# Mutating a minibinder against a WGR domain

The target is a WGR domain-containing protein from Spirochaetaceae, possibly just one domain of it: MMISLYARNKNGAARYVTITDRQGNLFGYKTLTVTTGSDFLATRERNFTYATEAEMQRALRGMIDRRLRKGYSVLYSFFAPGQYGELPERVAARQS

The starting minibinder has 87 residues: MLEKLKFKAISFNNGGKEAYALIAALGNFHLPSILDEDLKLVEQGFRIFHKSSFKSLGEDELTPEEREVYDYVKENAAEIVKEALKQ

The site is mostly target strands, with hydrophobic M2, L75, Y76 and F78, polar D21 and R22, and Y6 and Y16. A target loop adds F40 and L41. All structures and outcomes here are computed, and no experiment supports them.

Every mutation is in the binder. Each design is made from, and compared with, the best design so far.

## 1. I34->Y + F46->Y

What do tyrosines in strands 3 and 4 do?

Result: The pair is predicted to be harmful and is dropped. Position 34 still meets target F78, and position 46 target Y76 and F78. The new hydroxyls find no partners, but the contacts do not explain the decline.

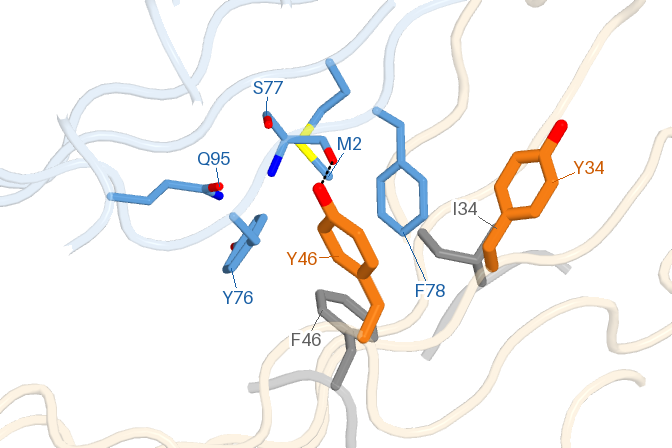
I34->Y + F46->Y near target Y76 and F78, with old side chains gray, new ones orange and target residues blue. Each close-up shows one of several predicted models, with close polar atoms joined by dashes; some don't hold up in repeat predictions, and the text doesn't count them.

## 2. S11->P + K51->R

How do a strand 1 proline and a loop arginine fare?

Result: Predicted affinity increases, and both mutations carry forward. Binder S11 only grazed target T20, whereas proline rests against target R22. Arginine turns a faint contact with target Y16 into a hydrogen bond, and binder E18 gains a salt bridge to target R22. Either mutation could be responsible.

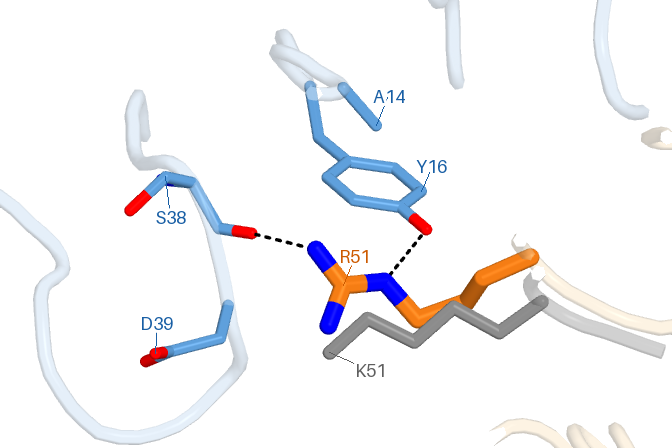
K51->R near target Y16 and D39.

## 3. H30->F + F54->V

What if strand 3 gains a phenylalanine while a loop loses one?

Result: Predicted affinity decreases, so neither stays. Position 30 still touches target F40. Valine keeps target Y6 and L75 but loses R8, A14 and Y16, suggesting it is too small to span this patch.

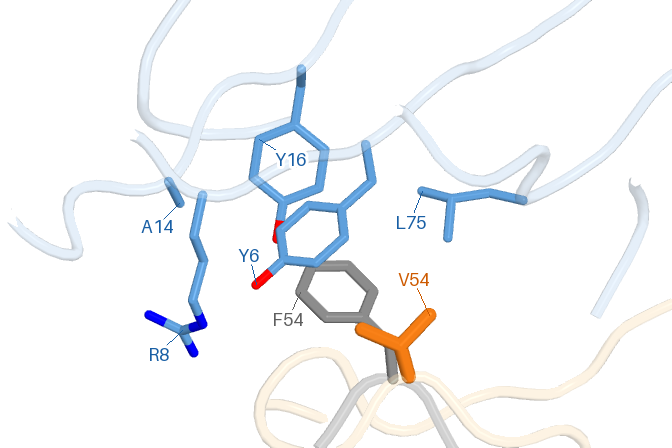
F54->V among target Y6, R8, A14, Y16 and L75.

## 4. I10->S + P11->N + F54->A

What follows from two polar residues in strand 1 and a loop alanine?

Result: The set is predicted to be very harmful and is discarded. Position 10 remains marginal. Asparagine hydrogen-bonds to target R22, but binder E18 loses its salt bridge there. Of the phenylalanine's partners, alanine retains only target Y6, a plausible contributor to the decline.

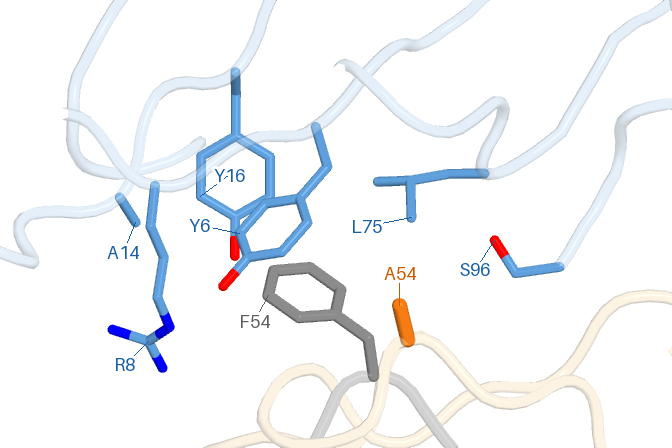
F54->A near target Y6, Y16 and L75.

## 5. I10->K + A24->L

How do lysine in strand 1 and leucine in strand 2 affect the complex?

Result: Predicted affinity decreases sharply, and both are dropped. Binder I10 lay at the fringe of target T18 and T20, while binder A24 had no consistent partner. The variant cannot be placed reliably, leaving the cause unclear.

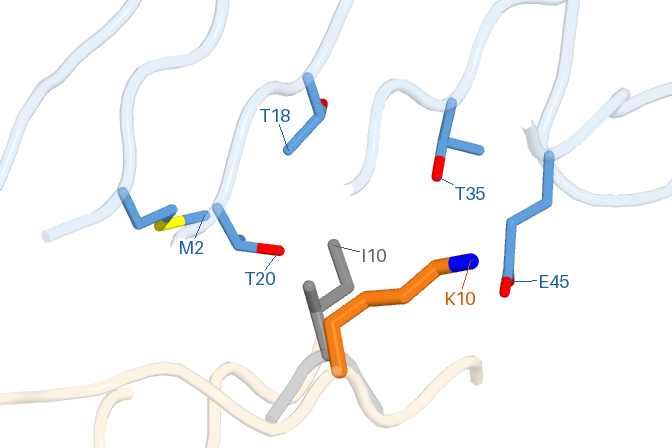
I10->K laid onto the earlier pose, near target T18 and T20.

## 6. K8->Y + S53->Q

What do a strand 1 tyrosine and a loop glutamine change?

Result: They are predicted to be harmful and are not kept. Binder K8 skimmed target T35, F40 and T43. In a different pose, tyrosine meets target M2 and T20 and hydrogen-bonds to target Q23. Position 53 loses its slight contact with target R8. New contacts need not mean a better interface.

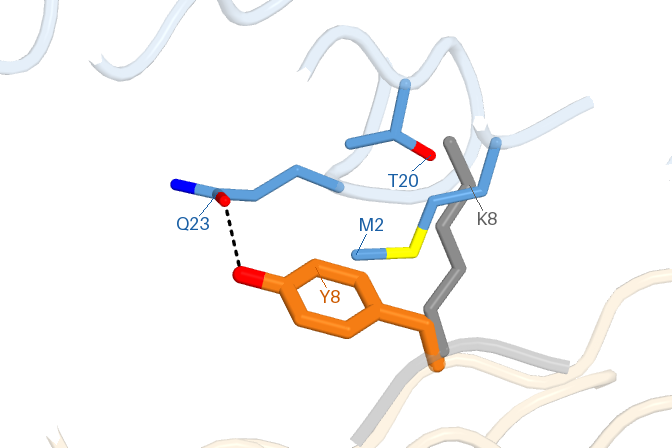
K8->Y near target M2, T20 and Q23, with the old binder laid onto the new pose.

## 7. P11->R + R51->Q

What if strand 1 gains an arginine and the loop gives one up?

Result: Predicted affinity decreases steeply, with no dependable pose, and the pair is dropped. The mutations replace the proline against target R22 and the arginine bonded to target Y16. Repulsion between binder R11 and target R22 is one untested possibility.

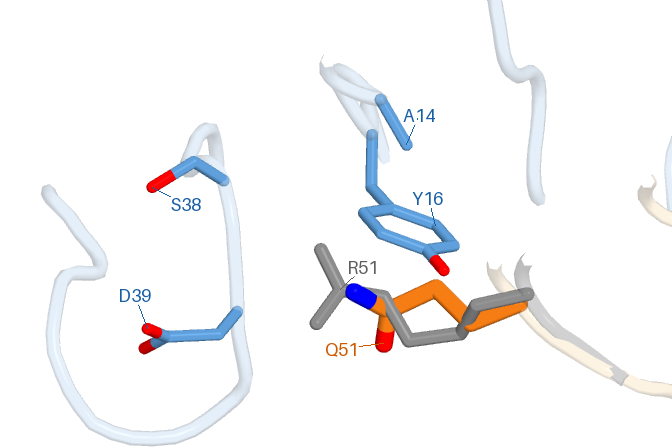
R51->Q laid onto the earlier pose, near target Y16 and D39.

## 8. F12->W + E18->Y + S53->E

How do bulky rings in strands 1 and 2 fare with a loop glutamate?

Result: They are predicted to be very harmful, and none stays. Tryptophan keeps the phenylalanine's partners, target M1, M2, T20 and F78. Tyrosine trades the salt bridge with target R22 for contact with target F78, A80 and P81, while glutamate finds no steady partner. Binder N13 loses its backbone bond to target M1, suggesting disturbed strand pairing.

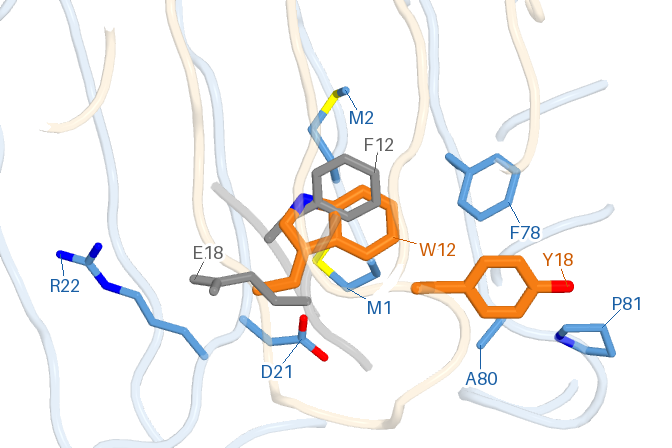
F12->W + E18->Y near target M1, M2, R22 and F78.

## 9. P11->A + N13->S + A21->N

What comes of small residues in strand 1 and asparagine in strand 2?

Result: A large decrease in predicted affinity rules them out. Alanine still touches target R22 and adds a backbone bond to target T20. Serine reaches target N25 but loses backbone-to-backbone pairing with target D21, which may be costly. Position 21 hydrogen-bonds to target Y76, while binder P32 loses that ring.

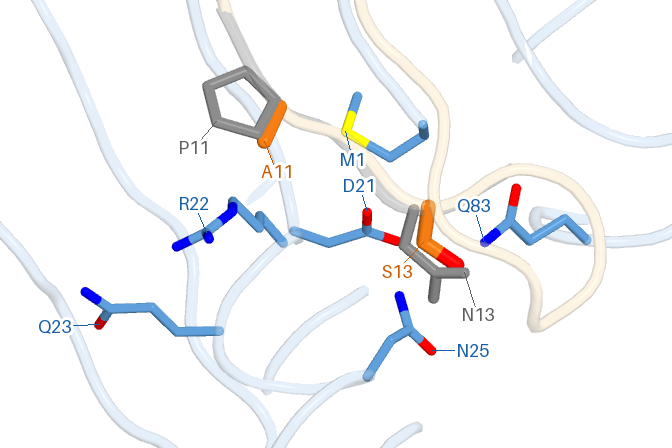
P11->A + N13->S near target M1, D21, R22 and N25.

## 10. A21->M + I34->V

What if a hydrophobic residue grows in strand 2 and another shrinks in strand 3?

Result: The pair is predicted to be harmless but brings no clear gain, so it is not kept. Alanine only brushed target M2, whereas methionine lies against target M2, Y76 and F78. Valine retains target F78. This patch seems to tolerate some hydrophobic reshuffling.

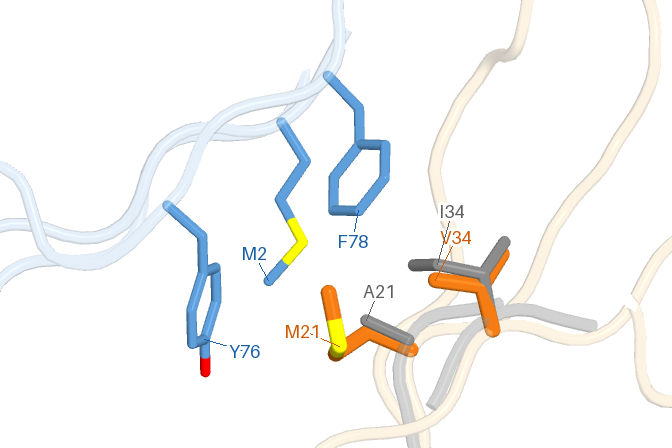
A21->M + I34->V near target M2, Y76 and F78.

## 11. N13->T + K17->H + A24->V

How does this trio in strands 1 and 2 perform?

Result: Predicted affinity decreases greatly, and all are dropped. Threonine preserves backbone pairing with target M1 and D21, while positions 17 and 24 have no regular partners. The pose shifts, parting binder E18 from target R22 and binder F46 from target Y76 and F78. Those losses may matter most.

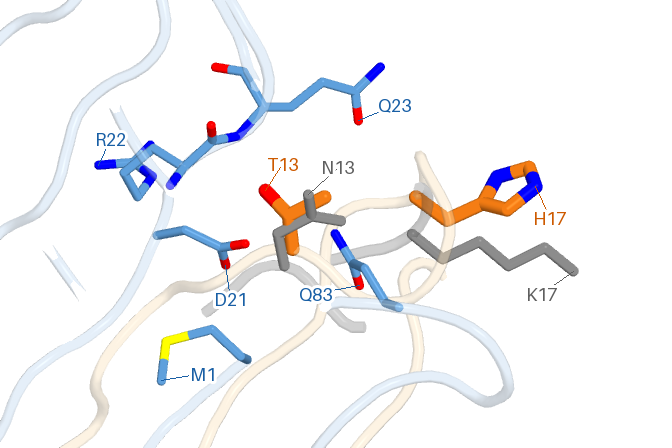
N13->T + K17->H near target M1, D21 and Q23.

## 12. H30->G + P32->I + F46->Y

What happens when strand 3 changes twice alongside a strand 4 tyrosine?

Result: The combination is predicted to be helpful and becomes the best design so far. Glycine largely gives up target F40, but isoleucine covers target F40, L75 and Y76, where proline met only Y76. Position 46 swaps ring contacts for a backbone hydrogen bond to target Y76. Isoleucine plausibly suits this hydrophobic surface, though its effect is not isolated. F46->Y also appeared in design 1, so context seems to matter.

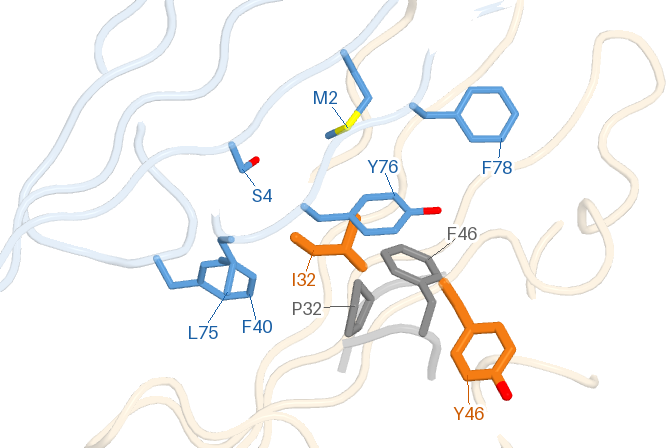
P32->I + F46->Y near target F40, L75, Y76 and F78.

## 13. Y46->R + R47->H + R51->K

What does rearranging basic residues in strand 4 and the following loop do?

Result: It is predicted to be very harmful and is abandoned. Position 46 loses its bond to target Y76. Histidine still bonds to the backbone of target L75, but no longer to S96. Binder R51 by now has a salt bridge with target D39, which lysine fails to keep. These polar losses probably add up.

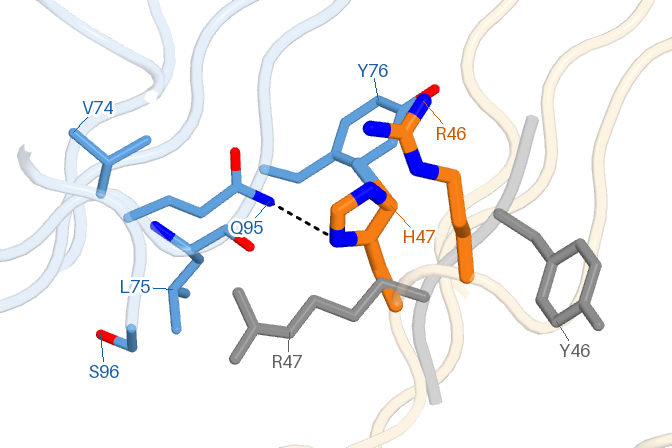
Y46->R + R47->H near target L75, Y76 and S96.

## 14. G16->A + G30->A + G45->K

What is the effect of replacing two loop glycines and one in strand 3?

Result: Predicted affinity decreases sharply, so the glycines stay. Position 16 loses a faint contact with target Q23, A30 meets target F40, and position 45 still skims target Y76. Binder I10, I34 and V42 lose target T18, M2 and F78, respectively. The backbone may need glycine's flexibility somewhere here.

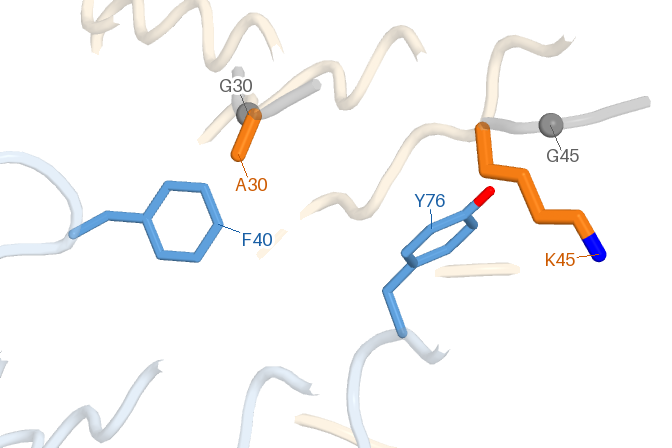
G30->A + G45->K near target F40 and Y76, with the old binder laid onto the new pose.

## 15. F7->L + P11->S + F54->G

How do two strand 1 substitutions fare with a loop glycine?

Result: Predicted affinity decreases, and the set is dropped. Position 7 loses a slight contact with target L41, and serine only brushes target R22. Glycine gives up the ring's close fit against target Y6, A14 and Y16. New backbone bonds from binder R51 and S52 to target Y16 and Y6 apparently cannot compensate.

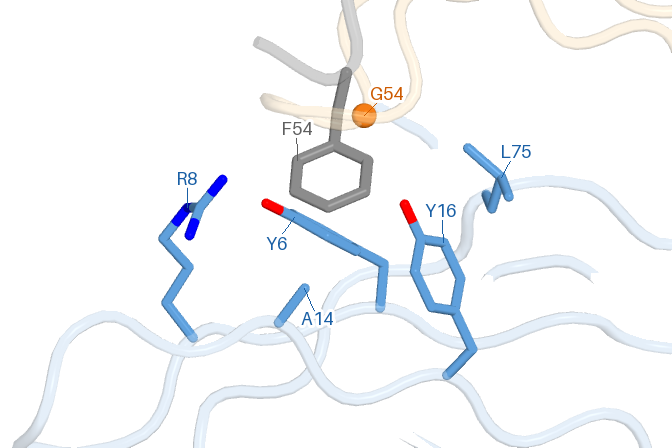
F54->G near target Y6, A14 and Y16.

## 16. N13->Q + R47->S

What if a strand 1 amide lengthens and a strand 4 arginine becomes serine?

Result: This is predicted to be very harmful, and neither stays. Glutamine preserves the asparagine's contacts, including pairing with target M1 and D21. Short, uncharged serine loses the bonds to target L75 and S96, and binder Y46 loses its bond to target Y76. Position 47 is therefore the likelier cause.

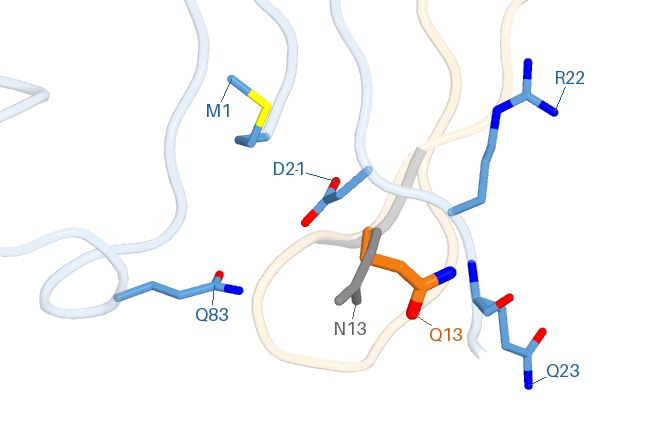
N13->Q near target M1, D21, R22 and Q23.

## 17. I23->Q + R47->K

How do glutamine in strand 2 and lysine in strand 4 perform?

Result: Predicted affinity increases, and both carry forward. Glutamine keeps target F40 but releases L41. Lysine, long and positive like arginine, retains the bonds to the backbone of target L75 and S96 and still lies along L75 and Y76. Binder N13 gains a backbone bond to target Q83, but the contacts do not clearly explain the gain.

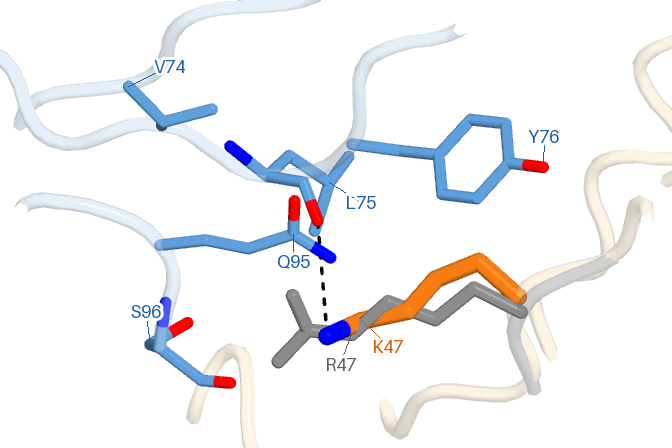
R47->K near target L75, Y76 and S96.

## What the predictions favor

Design 17 is the best overall, with a confidently modelled interface and far higher predicted affinity than the start: MLEKLKFKAIPFNNGGKEAYALQAALGNFGLISILDEDLKLVEQGYKIFHRSSFKSLGEDELTPEEREVYDYVKENAAEIVKEALKQ

It carries S11->P + I23->Q + H30->G + P32->I + F46->Y + R47->K + K51->R.

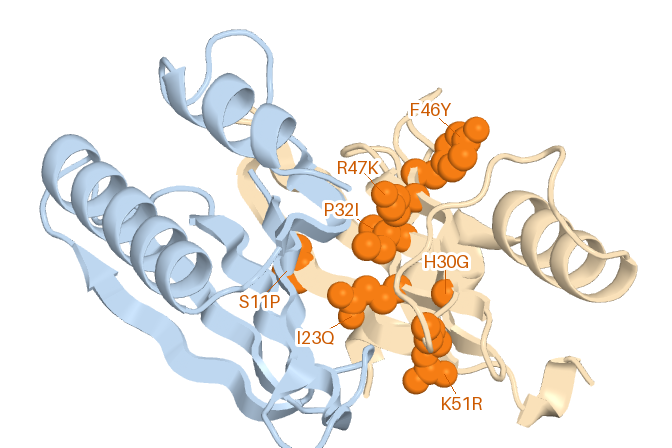
The final complex, with the target pale blue, the binder pale orange and side chains that differ from the start as orange spheres.

Because mutations come in groups, these preferences are inferences. The predictions favor backbone pairing between binder N13 and target M1 and D21, with binder P11 against target R22. They favor hydrophobic cover: binder F12 on target M2 and F78, binder I32 on target F40, L75 and Y76, and binder F54 on target Y6, R8 and Y16.

Binder position 47 appears to need a long, positive side chain that reaches the backbone of target L75 and S96. Beside it, binder Y46 bonds to target Y76, and binder R51 supplies a charge partner for target D39.

The predictions disfavor designs that shrink binder positions 47 or 54, enlarge A24, or replace I10, P11, N13, R51 or the glycines as a group. Extra contacts alone are a poor guide, especially when the pose moves.